# Side-chain replacements in a nanobody against an anti-sigma factor antagonist

The target is an anti-sigma factor antagonist from Burkholderiales.

Target sequence: MPSQGTTAALRIEGEMTIYRAAELKDVLSEALRQAATEARALALDLSLVTEFDSAGVQLLLLARREAERQGQAMHLLAYSPAVREVLDLTGLASRIGHTREGANA

Starting nanobody sequence: QLQLVESGGGLVQAGGSMRLSCAASGTISNNPMGWHRQAPGKQRELVAKIFKGGTLFDDSVKGRFTISRDNTKNTVYLQMNSLKVEDTAVYYCAADDKVTYELAYWGQGTQVTVSS

Modelled complex:
């Protein structure tokens, strides 16, 4: 799976909340488009996300659905404690991506 | 029309560091900005891109390269650490149109050569 030029990693920093939802929707959509143009999977690095709420969950689910519609692989590479807590509480960590063992924050 | 000029390239030993700069002729605060590279015989490929809300990296440089932007100087930087011979390439600065996010502007490139 990971190999020469087959994966691009998108790092999001700071809040992933309702207050940045429109901005981050655009960021995620453009990152998916850029990765697709280069025939690469998109890996999300959320290790520097400081706040994460239900809007953040919706952004990830939307990005996953968009990636699936395009036949593009997307997975969660790493996540912060804030992201982990919400994904664990909602049971969504496995559904958003097949992360490598040992992903932390 | 936005013009981009790269600087900072040159020869460096493997394991070393180098910082590339890309000076823009106008305001870049809302343009996604990035670096692409082209090794001999290869197509130009994305290295890193900075958005208002995030950064995108090719997997091979993640953890070794960082990208930053100084909007007061209209300049984007690529800090390259732990350089490897396979990082040898011409590095191009690129800017997307700030509305469509389509690649619209390119610099002329700067050579980075990593020797063992």
């Amino acid at each position: 799976m990971p190999s020469q030029g087959t994966t691009a990693a998108l790092r999001i920093e700071g809040e992933m909340t309702i207050y940045r939802a429109a901005e981050l929707k655009d960021v995620l959509s453009e990152a998916l488009r850029q990765a697709a143009t280069e025939a690469r999977a998109l890996a999300l690095d959320l290790s520097l996300v400081t706040e994460f709420d239900s809007a953040g969950v919706q952004l990830l689910l939307l990005a996953r659905r968009e990636a699936e519609r395009q036949g593009q692989a997307m997975h969660l590479l790493a996540y912060s404690p804030a992201v982990r807590e919400v994904l664990d509480l909602t049971g969504l960590a496995s559904r958003i991506g097949h992360t490598r063992e040992g992903a932390n924050a | 029309q936005l013009q981009l000029v790269e600087s900072g390239g040159g020869l460096v030993q493997a394991g070393g560091s180098m910082r590339l700069s890309c000076a823009a002729s106008g305001t870049i605060s809302n343009n996604p900005m990035g670096w692409h590279r082209q090794a001999p015989g290869k197509q130009r490929e994305l290295v890193a891109k900075i958005f208002k809300g995030g950064t995108l990296f090719d997997d091979s440089v993640k953890g070794r390269f960082t990208i930053s932007r100084d909007n007061t100087k209209n300049t984007v930087y690529l800090q390259m650490n732990s350089l490897k011979v396979e990082d040898t390439a011409v590095y191009y600065c690129a800017a997307d149109d700030k509305v469509t996010y389509e690649l619209a502007y390119w610099g002329q490139g700067t050579q980075v050569t990593v020797s063992s």

All structures and binding outcomes here are a computer model's predictions, not measurements.

1. Lys52Ile, in the nanobody's CDR2 (numbered sequentially along the chain), ranks lower than the starting sequence, which remains the working design. Lys52 only grazes the target's Glu23, yet with isoleucine the model cannot place the nanobody reliably. Losing a positive charge near an acidic residue may matter, but so faint a contact explains little.

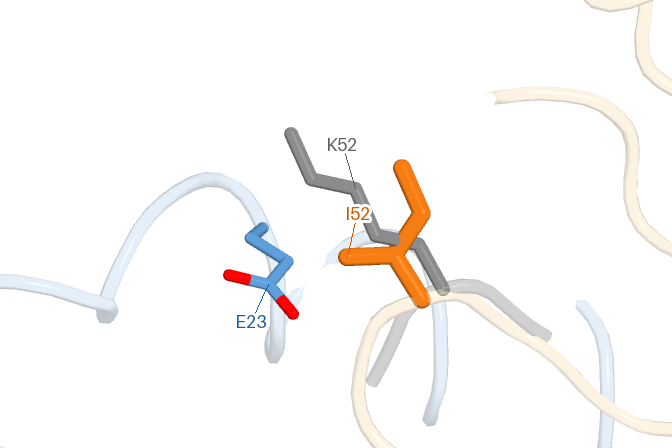
Lys52Ile beside target Glu23, with the old side chain in gray, the new one in orange and the target in blue. Only one of the repeated predictions is pictured each time, with dashes for its possible hydrogen bonds; the text counts only contacts that most of the models share.

2. Lys49Leu in CDR2 and Tyr101Trp in CDR3 together decrease predicted affinity and are dropped. In the working design, Lys49 hydrogen-bonds to target Gln34 and Tyr101 rests against target Glu30. Leucine cannot make that bond and tryptophan needs more room, but the variant's pose is uncertain and either replacement could be responsible.

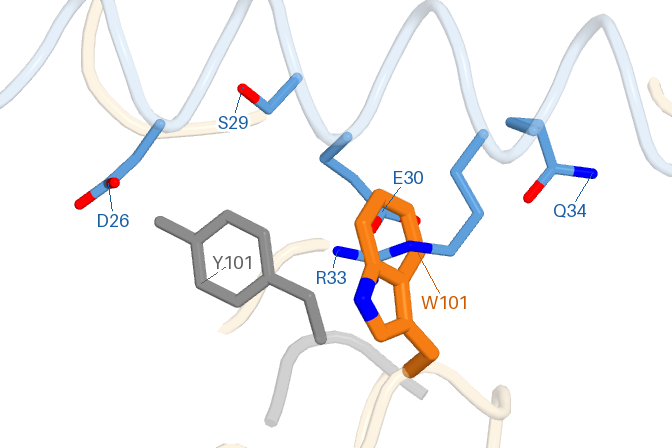
Tyr101Trp, overlaid on the earlier pose, near target Asp26, Glu30 and Arg33.

3. Phe51Asn in CDR2 is predicted to bind worse and is not kept. The phenylalanine ring lies against target Leu10, Val27 and Glu30. A small, polar asparagine probably covers this largely nonpolar patch poorly, and no dependable binding mode emerges.

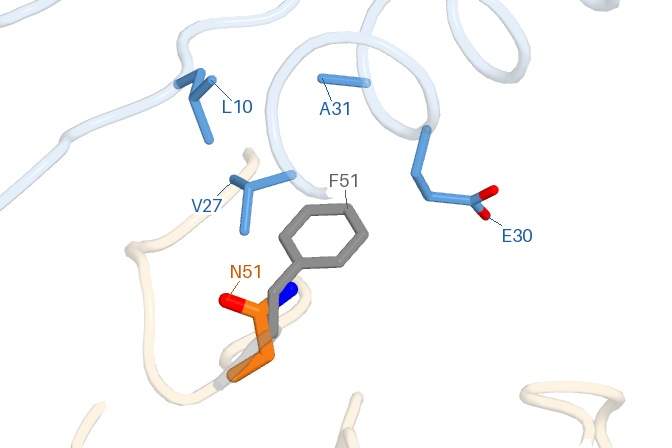
Phe51Asn facing target Leu10, Val27, Glu30 and Ala31.

4. The predicted effect of Leu56Val, also in CDR2, is negative, so leucine stays. Leu56 fits between a target strand (Ala8, Ala9, Leu10) and helix (Ala31, Gln34). Valine is shorter and may not reach both, and its complex is poorly defined.

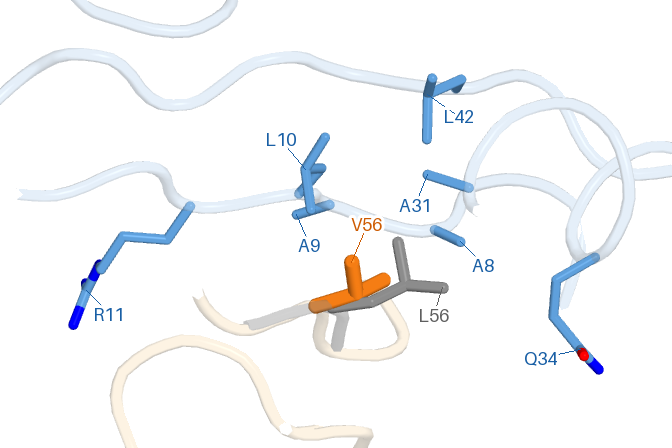
Leu56Val, overlaid on the earlier pose, among target Ala8, Leu10, Ala31 and Gln34.

5. Leu56Phe ranks lower and is set aside. The model again fails to settle on a pose, now with a larger hydrophobic residue in leucine's place. Together with the valine result, this suggests that the site selects for shape as well as hydrophobicity.

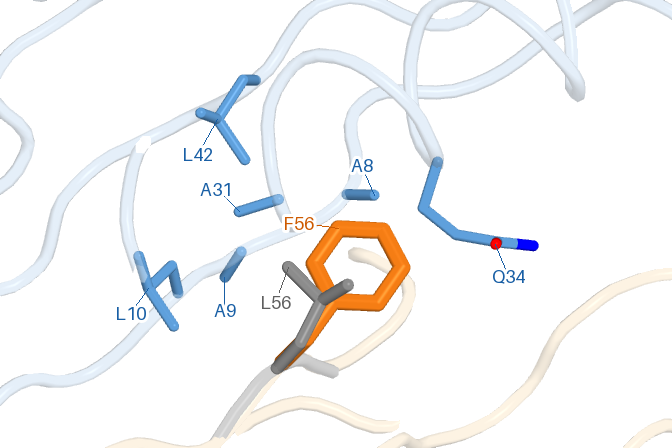
Leu56Phe among target Ala8, Leu10, Ala31 and Gln34.

6. Gly54Ala in CDR2 greatly increases predicted affinity and enters the working design. Glycine only brushes target Arg11 and Ile12, whereas alanine packs against Ile12. Its methyl group plausibly fills a small gap and stiffens the loop. Nearby, binder Lys52 gains a backbone hydrogen bond with target Arg20 and a salt bridge to Asp26. Binder Phe51 shifts from target Glu30 to Asp26, and binder Tyr101 also leaves Glu30.

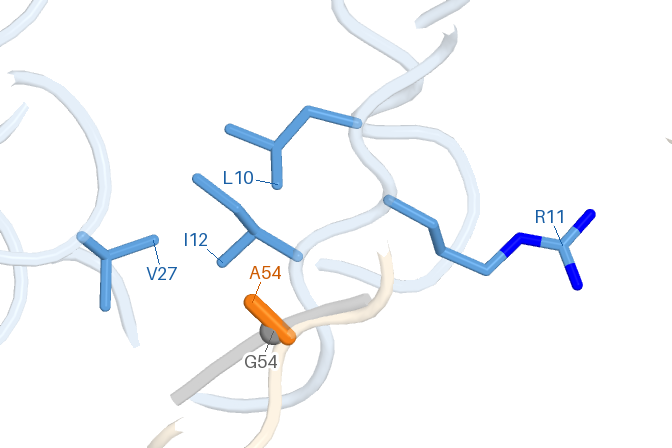
Gly54Ala near target Leu10, Arg11, Ile12 and Val27.

7. With Phe57Tyr in CDR2, the nanobody is predicted to bind far worse, and phenylalanine is retained. Both residues make the same backbone-to-backbone hydrogen bond with target Ala9, so the contacts do not explain the drop.

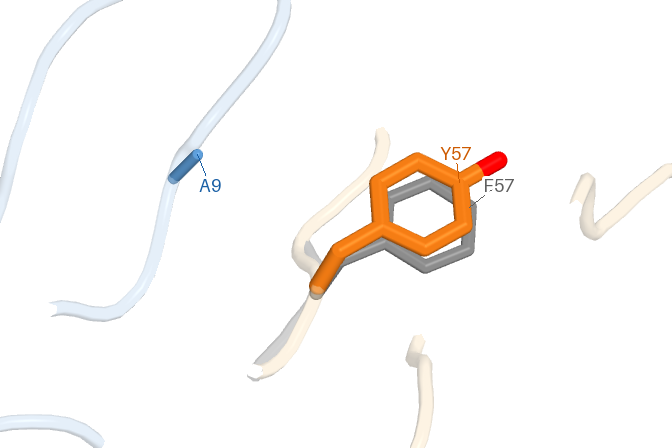
Phe57Tyr beside target Ala9.

8. Leu56Ile, paired with Asp96Asn in CDR3, has a strongly negative predicted effect, and neither is kept. Asparagine would remove a negative charge close to target Glu30, which seems helpful. Isoleucine branches nearer the backbone than leucine and may fit less well against target Ala8, Leu10, Ala31 and Gln34. The variant gives no trustworthy structure, and the two effects cannot be separated.

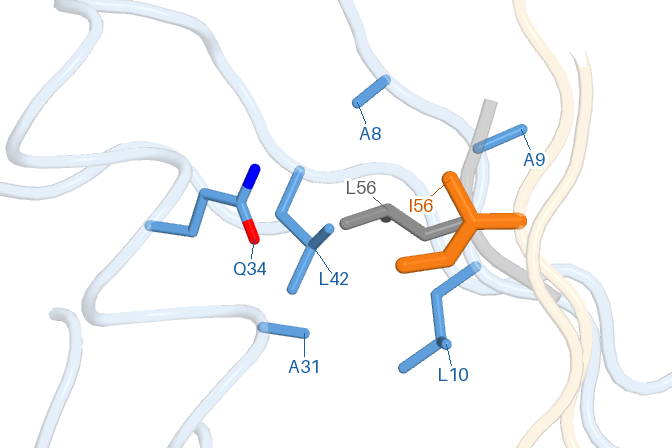
Leu56Ile among target Ala8, Leu10, Ala31 and Gln34.

9. Ala54Phe with Tyr101Phe ranks far lower and is discarded. In the working design, Ala54 touches target Ile12 and Tyr101 lies against target Asp26, while the variant cannot be placed with confidence. A ring may be too large for the space that a methyl group fills, although the lost tyrosine hydroxyl could also contribute.

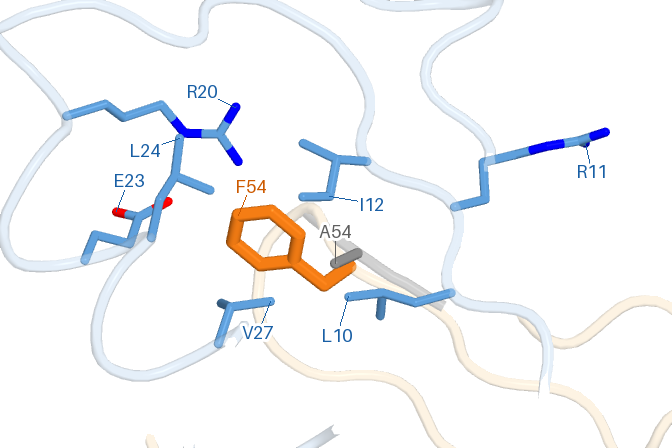
Ala54Phe, overlaid on the earlier pose, near target Ile12, Glu23, Leu24 and Val27.

10. Tyr101Lys is predicted to stabilize the complex and is carried forward. Where tyrosine simply leaned on target Asp26, lysine forms salt bridges with Asp26 and Glu30, packs against Glu30 and makes a backbone hydrogen bond with Arg33. A positive charge appears to suit this acidic helix face. Binder Lys52 gives up its own bridge to Asp26 and its contact with target Val27, while binder Phe51 moves back from Asp26 to target Leu10 and Glu30.

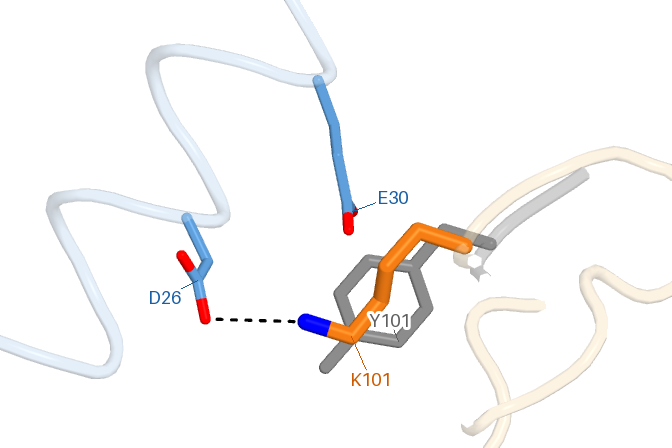
Tyr101Lys beside target Asp26 and Glu30.

11. Predicted affinity decreases sharply with Leu56His, leaving the working design unchanged. Leucine's packing between the target's strand and helix gives way to an unresolved binding mode. A flat, polar imidazole probably matches neither the shape nor the mostly nonpolar lining of this site.

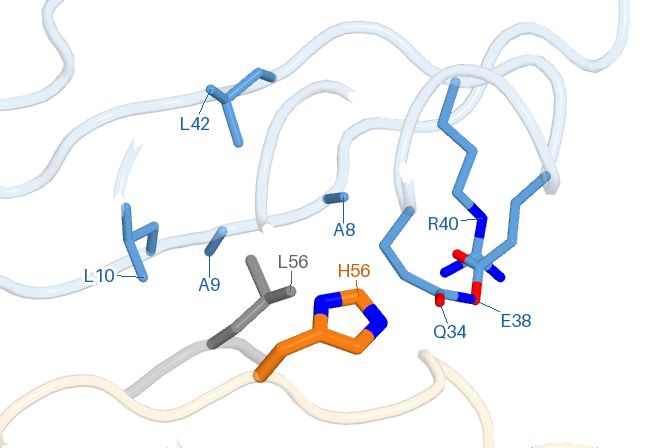
Leu56His near target Ala8, Leu10, Gln34 and Leu42.

12. Asn30Gly in CDR1, Lys52Pro and Asp96Gln together rank higher, and all three join the working design. Binder position 30 has no lasting target contact before or after. Proline preserves lysine's backbone hydrogen bond with target Arg20 and its packing against Glu23, and may make the loop more rigid. Glutamine rests against target Glu30, where aspartate brought a like charge. Relief of that repulsion is a plausible cause, but this step does not isolate it.

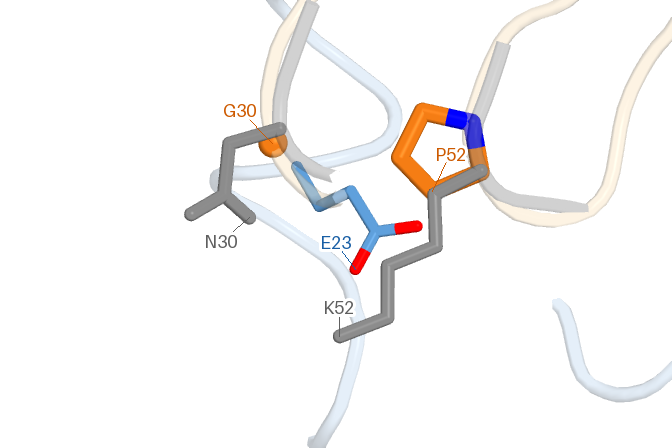
Lys52Pro and Asn30Gly, shown with target Glu23.

13. Phe51Leu, with Leu103Ile in CDR3, leaves predicted affinity about the same, and the pair is not adopted. Leu51 still covers target Val27 and Glu30 but misses Leu10, and Ile103 loses a marginal contact with target Gln34. New hydrogen bonds, from binder Lys49 to target Gln34 and binder Gln96 to target Glu30, may compensate. Position 51 seems to tolerate another sizeable hydrophobic residue.

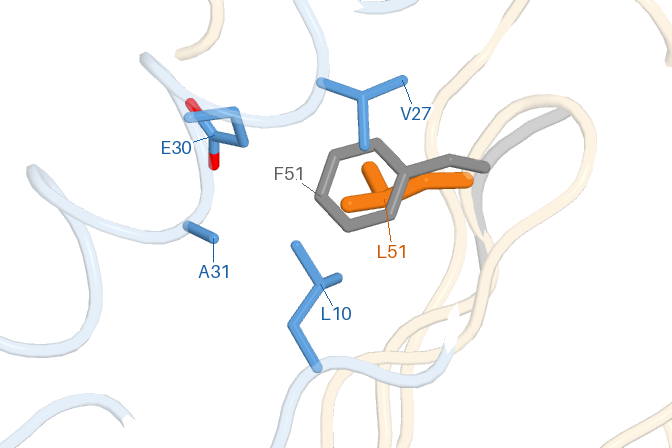
Phe51Leu facing target Leu10, Val27, Glu30 and Ala31.

14. Lys49Ser, Gly53Asn and Leu56His, all in CDR2, are predicted to destabilize the complex severely and are rejected. In the working design, Lys49 now forms a salt bridge with target Glu30, though it lies close to Arg33, and Gly53 bonds to the backbone of target Glu13. The variant's placement is unreliable. His56 was already very unfavorable alone and may account for the result, so little is learned about the other two.

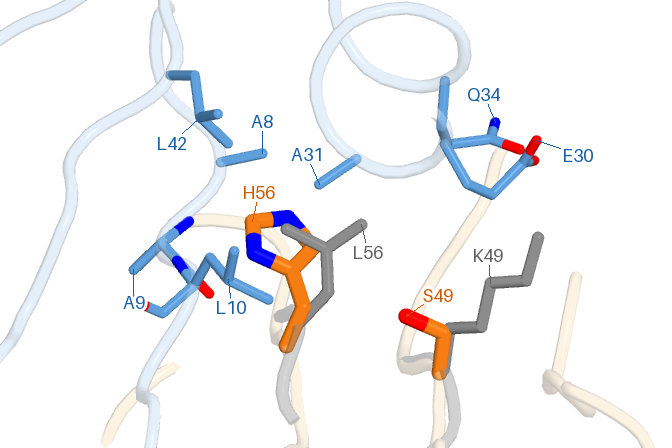
Leu56His and Lys49Ser, overlaid on the earlier pose, near target Leu10, Glu30, Ala31 and Gln34.

15. Phe57Tyr, tried on the current working design, has an essentially neutral predicted effect and is not taken up. The backbone bond to target Ala9 persists, and binder Lys49 is no longer close to target Arg33. The contrast with step 7 shows that a replacement's effect can depend on the surrounding sequence.

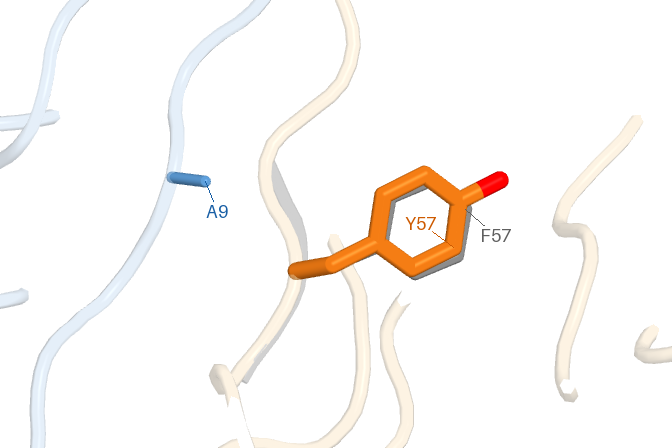
Phe57Tyr next to target Ala9.

16. With Gly53Lys and Gln96Asn, the nanobody is predicted to bind better, and both are kept. Lys53 retains the backbone bond with target Glu13 and adds packing against Arg20, presumably through its long carbon chain. Asn96 hydrogen-bonds to target Glu30, which glutamine only touched. Either gain may outweigh the loss of the backbone bond between binder Pro52 and target Arg20.

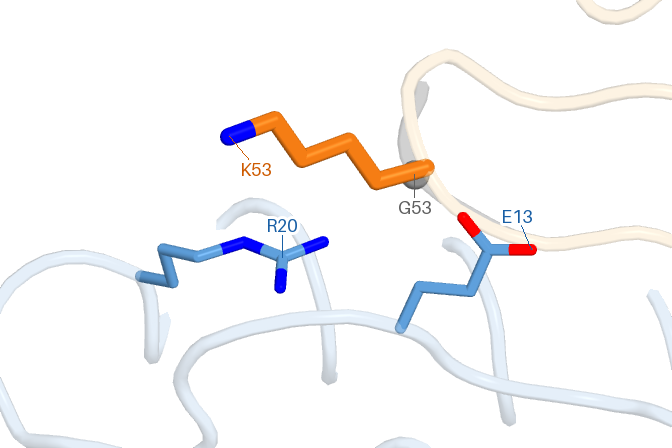
Gly53Lys beside target Glu13 and Arg20.

17. Phe57Tyr ranks about level with this newer working design, so Phe57 stays. The bond to target Ala9 is unchanged, and binder Lys49 picks up packing against target Glu30. The added hydroxyl finds no target partner, consistent with a position that engages through its main chain.

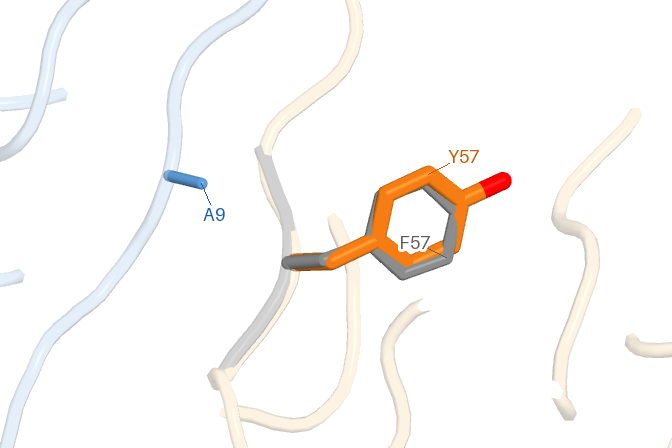
Phe57Tyr, shown with target Ala9.

18. Ala54Lys greatly decreases predicted affinity and is dropped. Alanine sits against target Ile12, whereas the lysine variant yields no convincing pose. A long, charged side chain probably cannot be accommodated in that small, nonpolar space.

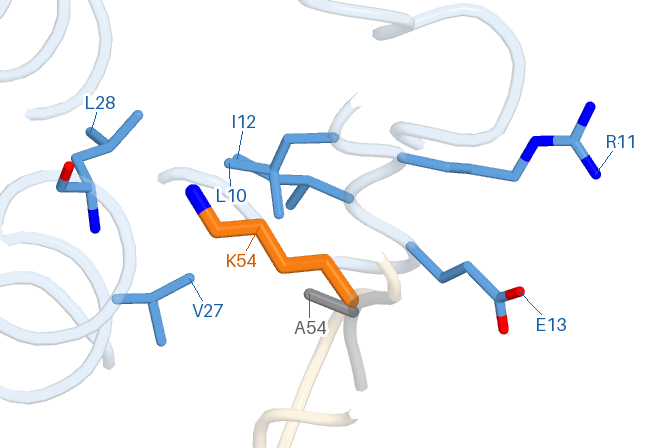
Ala54Lys, overlaid on the earlier pose, near target Leu10, Ile12, Val27 and Leu28.

19. Thr55Gln, Phe57Tyr and Asp58Trp, all in CDR2, rank far lower together and are not kept. The backbone bonds to target Arg11 and Ala9 survive, and Gln55 adds a hydrogen bond to target Glu13. Trp58 spreads over target Ala8, Gln34, Glu38 and Arg40 and hydrogen-bonds to Glu38. However, the salt bridge from binder Asp58 to Arg40 disappears, binder Leu56 loses touch with target Ala9 and Gln34, and framework Glu45 comes close to the like-charged target Glu38. These costs may exceed the value of the new contacts, though no single replacement can be blamed.

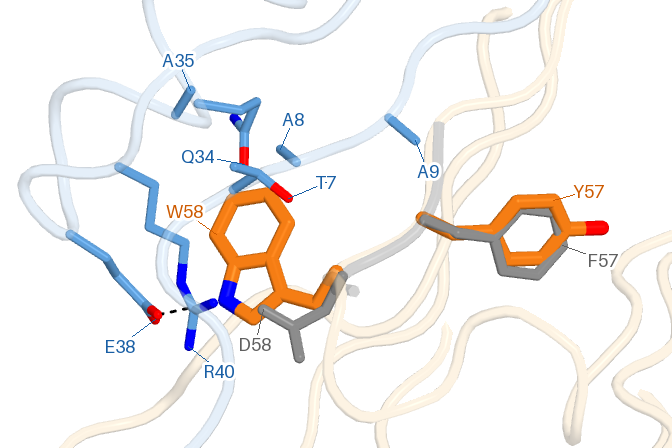
Asp58Trp and Phe57Tyr near target Ala8, Ala9, Gln34, Glu38 and Arg40.

The best design overall is the one from step 16, which is predicted to bind far better than the start and has a confidently modelled interface. It carries Asn30Gly, Lys52Pro, Gly53Lys, Gly54Ala, Asp96Asn and Tyr101Lys.

Final nanobody sequence: QLQLVESGGGLVQAGGSMRLSCAASGTISGNPMGWHRQAPGKQRELVAKIFPKATLFDDSVKGRFTISRDNTKNTVYLQMNSLKVEDTAVYYCAANDKVTKELAYWGQGTQVTVSS

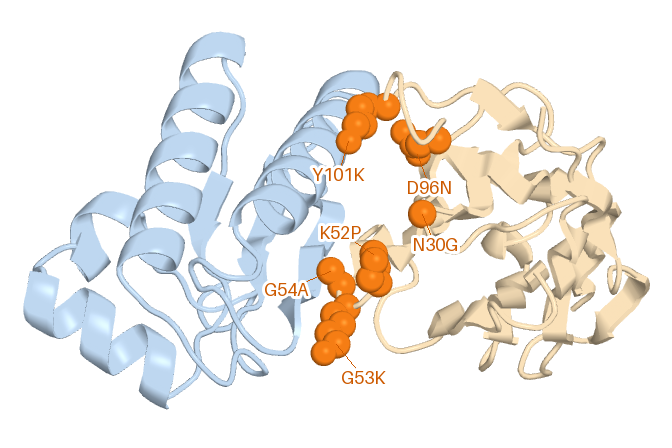
The final complex, with the target in pale blue, the nanobody in pale orange and the side chains that differ from the start as orange spheres.

The predictions favor a binder whose CDR2 runs along the target's strand, with binder positions 53, 55, 57 and 59 pairing backbone to backbone with target Glu13, Arg11, Ala9 and Thr7. Within that stretch, side-chain fit appears critical. Position 54 does best with alanine against target Ile12, and position 56 with leucine between strand and helix. Position 51 favors a sizeable hydrophobic residue over target Val27.

Around this core, the predictions favor complementary charge: binder Lys101 by target Asp26, binder Lys49 and a neutral amide at 96 by target Glu30, and binder Glu45 and Asp58 by target Arg40. They disfavor asparagine at 51, isoleucine at 52, bulk at 54 and every alternative tried at 56. Trading the salt bridge at 58 for a larger contact surface also looks unfavorable, although it is tested only in combination.